# Reading a nanobody interface on a polyketide cyclase

An aspartate in the middle of an acidic loop is the landmark of this site on a polyketide cyclase from Eubacteriales. Nearby lie a second loop, bearing proline and phenylalanine, and a helical surface rich in methionine and isoleucine. Our binder is a 118-residue nanobody. All structures and effects on binding here are computed estimates, untested by experiment.

Target, possibly one domain of the protein: MKKFEAQVSLMTGKSDKEIWDIWTDIANWTKWDDSTKVEIDGAFQVGSTIRCHTEGDDEPRCMTIVSVKENEEFTDQTVLPFGKITTSHIIKSFEGNIQVTHKIVAEMNDDMAAMFGTEIFPHIQSGIFEALNRLINL

Starting nanobody: QVQLVESGGGLVQAGGSLRLSCAASGSDEIMDLMGWYRQAPGKQRDFLAVILSSGSTAYADSVKGRFTISRDNAKNTAYLQMNSLKVEDTAVYYCAAALRLADLIDYWGQGTQVTVSS

Numbering runs sequentially along each chain and follows no antibody scheme. At the outset, the nanobody's CDR3 reaches from the target's acidic loop, around Asp57, to its Leu80, Ile120 and His123. CDR2 meets the target's Met115 and Glu119, and the framework covers its Pro81 and Met112. Each mutant alters the nanobody and is compared with the working design, the best one so far.

## 1. L101F/L104Q

With L101F/L104Q introduced, predicted affinity falls sharply. In CDR3, Leu101 lies against the target's Ile120 and His123, and Leu104 against its Leu80, Ile85 and Ile124. The mutant cannot be placed reliably. A polar amide among those nonpolar side chains is a plausible cause, but the bulkier phenylalanine may contribute too.

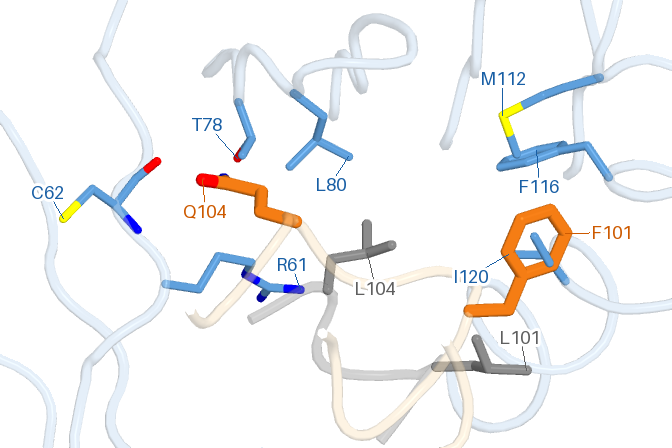
L101F/L104Q laid onto the earlier pose near target Leu80, Phe116 and Ile120, with old side chains gray, new ones orange and target residues blue. Each close-up shows one of several predicted models, with close polar atoms joined by dashes; the description keeps to bonds found in a majority of the models.

## 2. S54H/L104W/Y107H

Were the binder to take on S54H/L104W/Y107H, the expected result would be a loss of binding. CDR2 position 54 only grazes the target's Glu119, before and after. Trp104 keeps the target's Leu80 and Ile85 but trades Ile124 for Arg61, while His107 lacks the tyrosine's hydrogen bond to the target's Asp58 backbone. The binder's Leu101 and Ala102 also leave His123, perhaps because the large indole displaces CDR3.

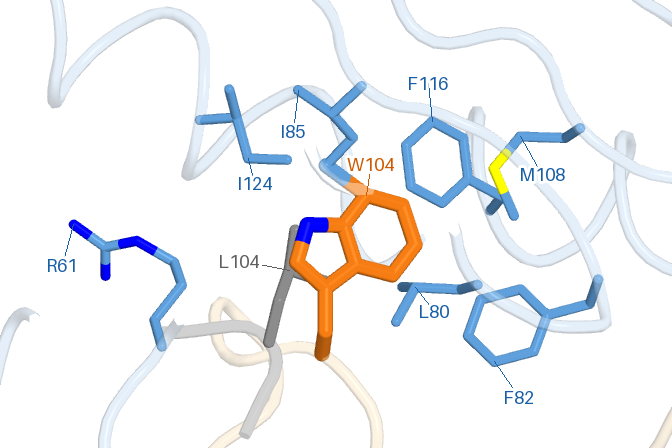
L104W with target Arg61, Leu80, Ile85 and Ile124.

## 3. I105K

Computed against the working design, I105K is strongly negative for binding. Ile105 of CDR3 rests on the target's Asp57 and Glu59, so lysine looks attractive on charge alone, yet no dependable pose emerges. Branched nonpolar bulk may matter more here than charge pairing.

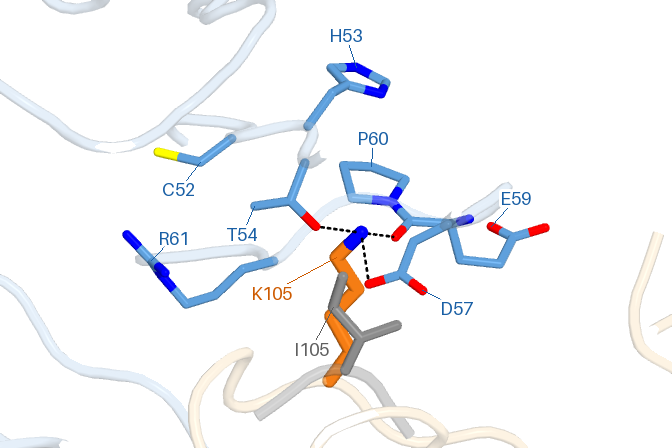
I105K with target Asp57, Glu59, Pro60 and Arg61.

## 4. A102D

Under A102D, modeled affinity holds about steady. Aspartate touches the target's His123 just as alanine does, suggesting that this CDR3 position has room for a small polar group. Elsewhere, the binder's Gln1 and Tyr107 give up some contact with the target's Asp58. Without a gain, the mutation is not kept.

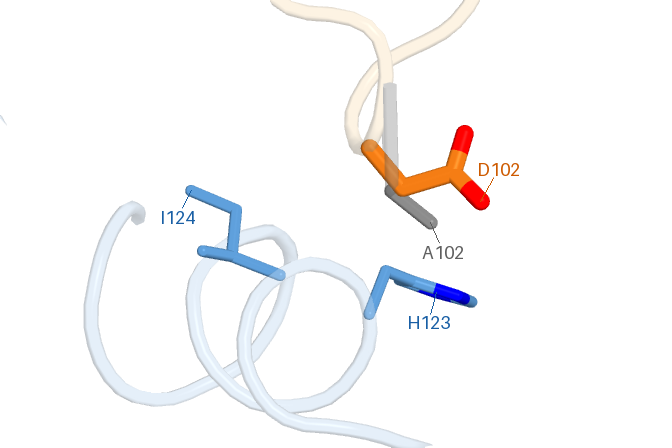
A102D with target His123 and Ile124.

## 5. S56G/R100E

Relative to the working design, S56G/R100E greatly weakens the predicted association. Ser56 in CDR2 hydrogen-bonds to the target's Glu119, while Arg100 in CDR3 bonds to its Glu55 backbone and forms a salt bridge with Asp57. The mutant's position is uncertain. It both removes a hydroxyl and points a carboxylate toward an acidic loop, and either could be costly.

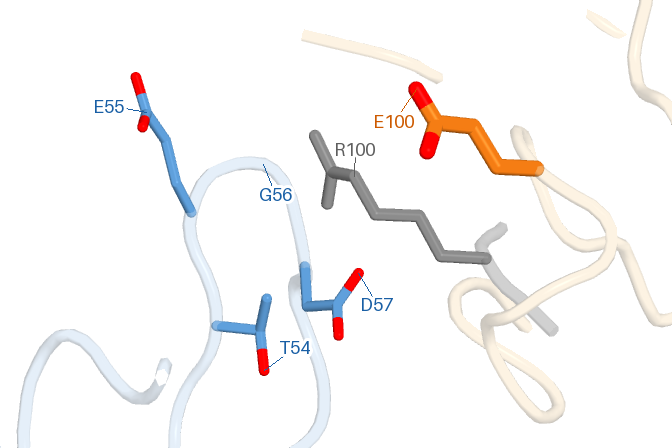
R100E with target Thr54, Glu55, Gly56 and Asp57.

## 6. D28T/D32K/A102D

With D28T/D32K/A102D in place, computed affinity drops steeply, and no convincing pose is found. Neither Asp28 nor Asp32 of CDR1 has a steady partner on the target, and A102D alone is tolerated. The contacts do not explain this result.

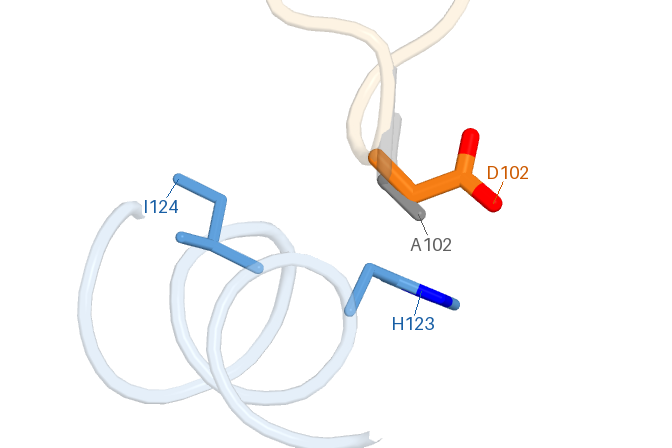
A102D with target His123 and Ile124.

## 7. R100K

Were the binder to adopt R100K, we would expect little change in binding. Lysine merely brushes the target's Asp57, giving up the salt bridge and the bond to the Glu55 backbone, and the binder's Tyr107 loses its bond to Asp58. New contacts from the binder's Leu33, Tyr37 and Ala96 to the target's Pro81 and Phe82 may compensate. The salt bridge appears dispensable, though Arg100 stays.

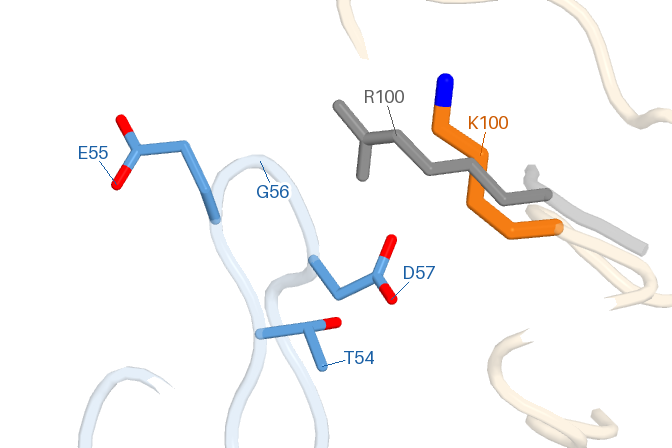
R100K with target Thr54, Glu55, Gly56 and Asp57.

## 8. L33H/L52Y/L101I

The calculation for L33H/L52Y/L101I is strongly unfavorable for binding and leaves the pose unresolved. Leu33 of CDR1 skims the target's Ile120, Leu52 of CDR2 lies on its Met115 and Glu119, and Leu101 meets its Ile120 and His123. Added polarity, bulk or different branching could each spoil the fit along this helical surface, and we cannot separate them.

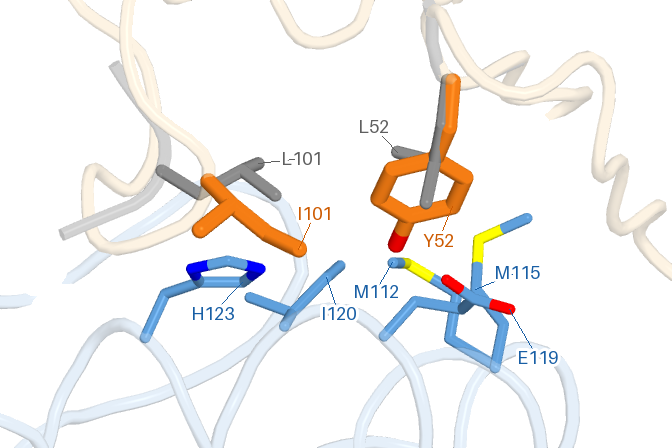
L52Y/L101I laid onto the earlier pose near target Met115, Glu119, Ile120 and His123.

## 9. V50L/L101Y/D103S

Under V50L/L101Y/D103S, predicted affinity goes far down, with no trustworthy pose. Serine removes a like-charge pairing between the binder's Asp103 and the target's Asp57, which ought to help. However, CDR2's Val50 grows against the target's Met115, and Leu101 grows against its Ile120 and His123, so crowding is a reasonable suspicion.

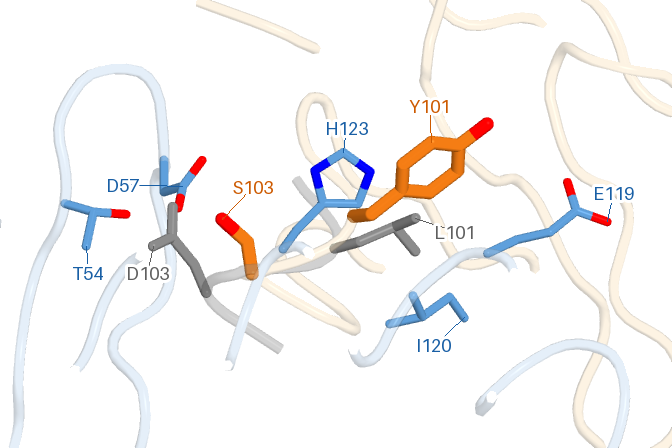
L101Y/D103S with target Thr54, Asp57, Ile120 and His123.

## 10. D106S

Relative to the working design, D106S strengthens the predicted association. Asp106 in CDR3 has only slight contact with the target's Leu80 and Pro81, whereas serine settles against Pro81. The binder's Leu33 also gains Phe82, and its Ala96 gains Pro81. A carboxylate is costly to strip of water, so a small neutral group probably lets this nonpolar patch approach more closely. This mutant becomes the working design.

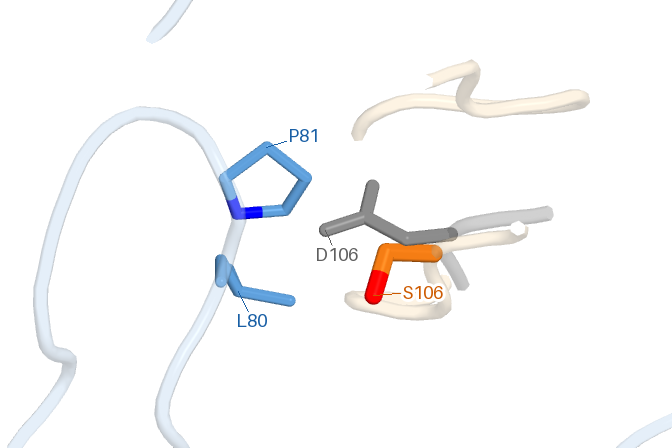
D106S with target Leu80 and Pro81.

## 11. L99G/A102S

With L99G/A102S introduced, modeled affinity rises. Glycine gives up Leu99's contact with the target's Asp57, and Ser102 only grazes its His123 and Ser126. Elsewhere, the binder's Leu101 reaches Phe82 and its Gln1 bonds to Glu59, while its Tyr107 loses bonds to Asp57 and Asp58. The local contacts do not explain the gain, though glycine may let CDR3 resettle. Both mutations are carried forward.

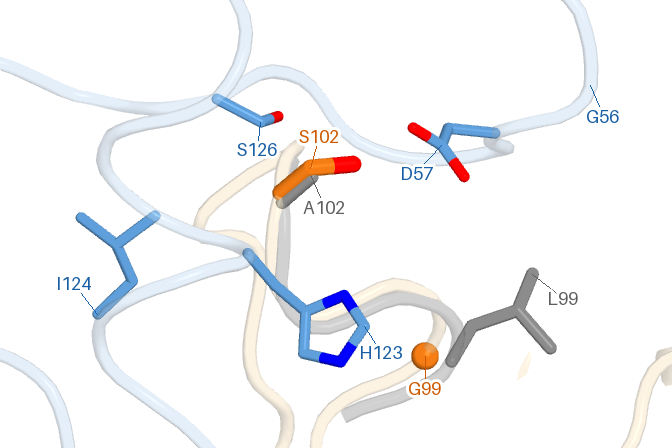
L99G/A102S with target Asp57, His123, Ile124 and Ser126.

## 12. D103N

Were the binder to take on D103N, the predicted result would be weaker binding. Asparagine replaces the repulsion from the target's Asp57 with hydrogen bonds to Asp57 and Arg61. But the binder's Leu101, Leu104 and Ile105 lose the target's Phe82, Arg61 and Pro60, respectively, although Leu104 gains Phe82 and Ser102 gains His123. The rearrangement seems to cost more than the new bonds repay.

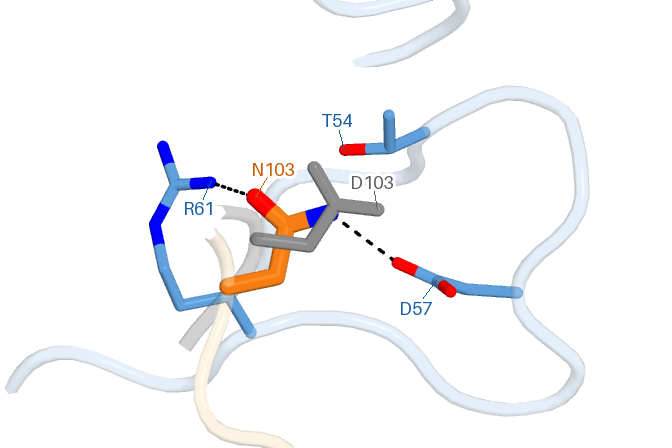
D103N with target Thr54, Asp57 and Arg61.

## 13. S102D/D103N/I105K

Computed against the working design, S102D/D103N/I105K is heavily negative for binding. Asp102 leans on the target's His123, and Asn103 bonds to its Asp57. Lys105 retains isoleucine's contacts with the target's Glu59 and Pro60, but loses Asp57 and Arg61 and forms no salt bridge. The binder's Gln1 also loses its bonds to the acidic loop. Lysine is the leading suspect, given its earlier effect alone.

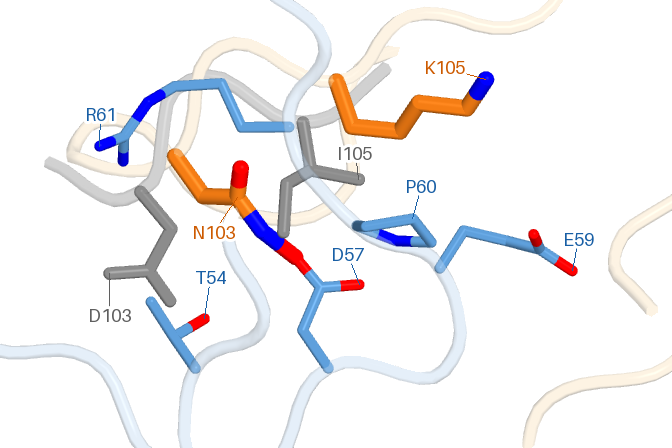
D103N/I105K with target Thr54, Asp57, Glu59, Pro60 and Arg61.

## 14. D32K/L33M/D103N

Under D32K/L33M/D103N, predicted affinity goes up. Lys32, like the aspartate before it, has no steady partner. Met33 keeps the target's Phe82 and extends to Ile120, while Asn103 bonds to its Thr54 and Asp57 and rests against Arg61. The framework's Tyr37 and Phe47 close on Phe82, although some contacts with Asp58, Pro81 and Asp111 are lost.

Since D103N alone is unfavorable, the CDR1 mutations evidently matter, perhaps through methionine's flexible reach or lysine's charge near an acidic target. All three enter the working design.

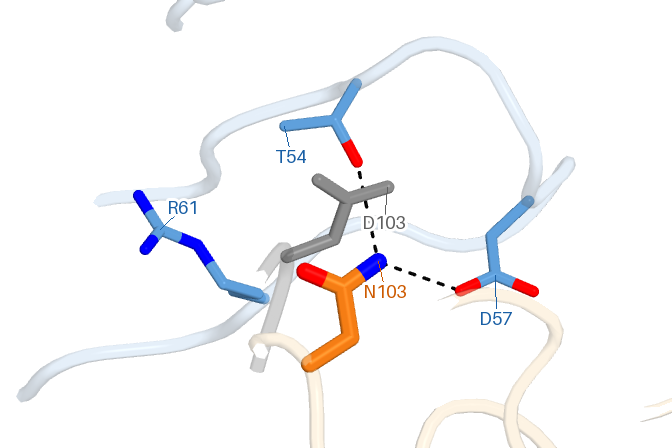
D103N with target Thr54, Asp57 and Arg61.

## 15. S102D/I105K

Relative to the new working design, S102D/I105K severely weakens the modeled association. Ser102 now lies against the target's His123 and Ile124; aspartate loses Ile124 and comes close to the like-charged Asp34. Ile105 now rests on the target's Phe82, but lysine sits by Glu59 and Pro60 instead. The binder's Gly99 and Asn103 also lose bonds to Asp57 and Thr54, respectively. Repulsion and lost packing may both contribute.

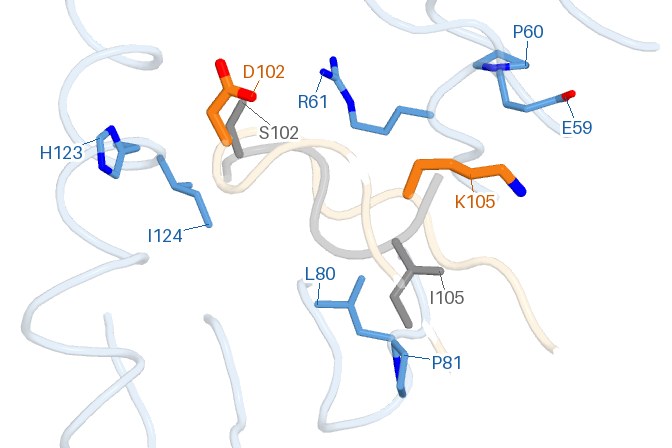
S102D/I105K with target Glu59, Pro60, Pro81, His123 and Ile124.

## 16. M31A/S102D/I105K

With M31A/S102D/I105K introduced, expected affinity falls a long way, and the complex cannot be modeled with confidence. Met31 of CDR1 has no lasting contact with the target. Shortening it does not rescue the CDR3 pair, which again replaces the side chains facing the target's His123, Ile124 and Phe82.

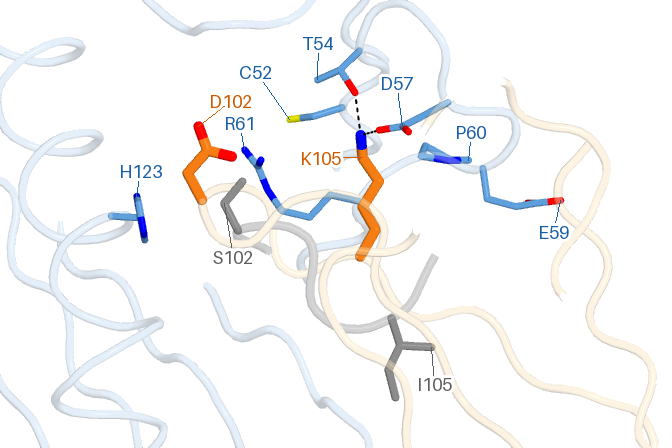
S102D/I105K with target Asp57, Glu59, Arg61 and His123.

## 17. L52F

Were the binder to accept L52F, we would predict a major loss of binding. Leu52 fits against the target's Met115 and Glu119, and with phenylalanine no reliable pose remains. As the tyrosine-containing mutant also hints, this spot seems to suit a compact aliphatic side chain better than a rigid ring.

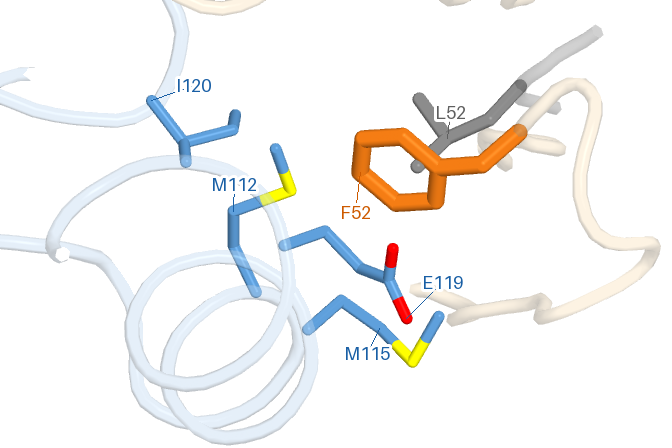
L52F with target Met112, Met115, Glu119 and Ile120.

## 18. I105K

Computed on the current working design, I105K alone is strongly negative for binding and gives no credible pose. It puts a charged amine in place of the isoleucine lying on the target's Phe82. Lysine thus fares poorly whether position 105 faces the acidic loop or the aromatic ring, suggesting that isoleucine also helps shape CDR3.

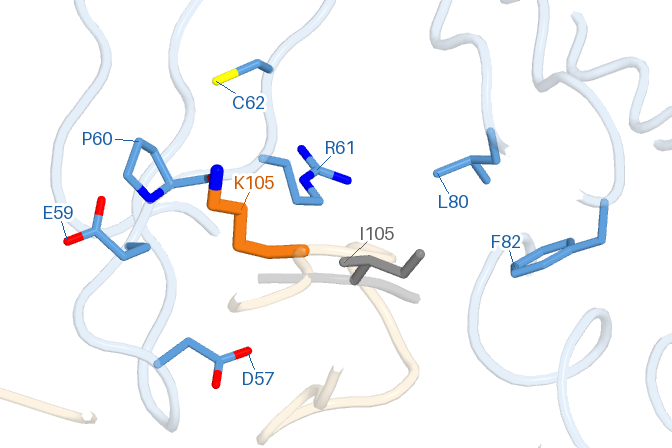
I105K laid onto the earlier pose near target Asp57, Glu59, Arg61 and Phe82.

## What the predictions favor

The best design overall is mutant 14, carrying D32K/L33M/L99G/A102S/D103N/D106S. It is predicted to bind far better than the starting nanobody, and its interface is modeled with confidence.

Final nanobody: QVQLVESGGGLVQAGGSLRLSCAASGSDEIMKMMGWYRQAPGKQRDFLAVILSSGSTAYADSVKGRFTISRDNAKNTAYLQMNSLKVEDTAVYYCAAAGRLSNLISYWGQGTQVTVSS

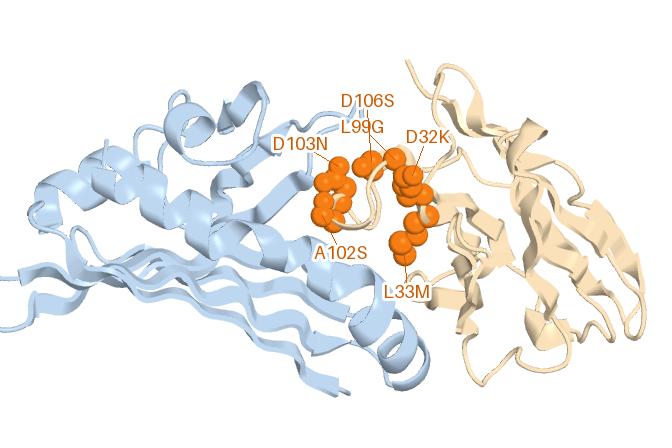
The whole final complex, with the target pale blue, the binder pale orange and side chains that differ from the start as orange spheres.

The predictions favor a nonpolar core around the target's Phe82, supplied by the binder's Met33, Tyr37, Phe47, Leu104 and Ile105. Leu104 also reaches the target's Leu80, Ile85, Phe116, Ile120 and Ile124. Along the helical surface, the models favor keeping Val50, Leu52 and Leu101 compact and aliphatic, with the binder's Ser54 and Ser56 bonding to the target's Glu119 and a small residue at 102.

At the target's Asp57, the favored partners are neutral hydrogen-bonding groups: the binder's Gly99 backbone, Asn103, Ser106 and Tyr107, although Asn103 is favored only alongside the CDR1 mutations. Position 100 accepts arginine or lysine.

The clearest things to avoid are lysine at binder position 105, an aromatic ring at 52 and aspartate at 106. Rings at 101, glutamine or tryptophan at 104 and glutamate at 100 are also suspect, though each appears only in combination. An acidic target does not reward positive charge everywhere, and the models favor preserving the nonpolar fit first.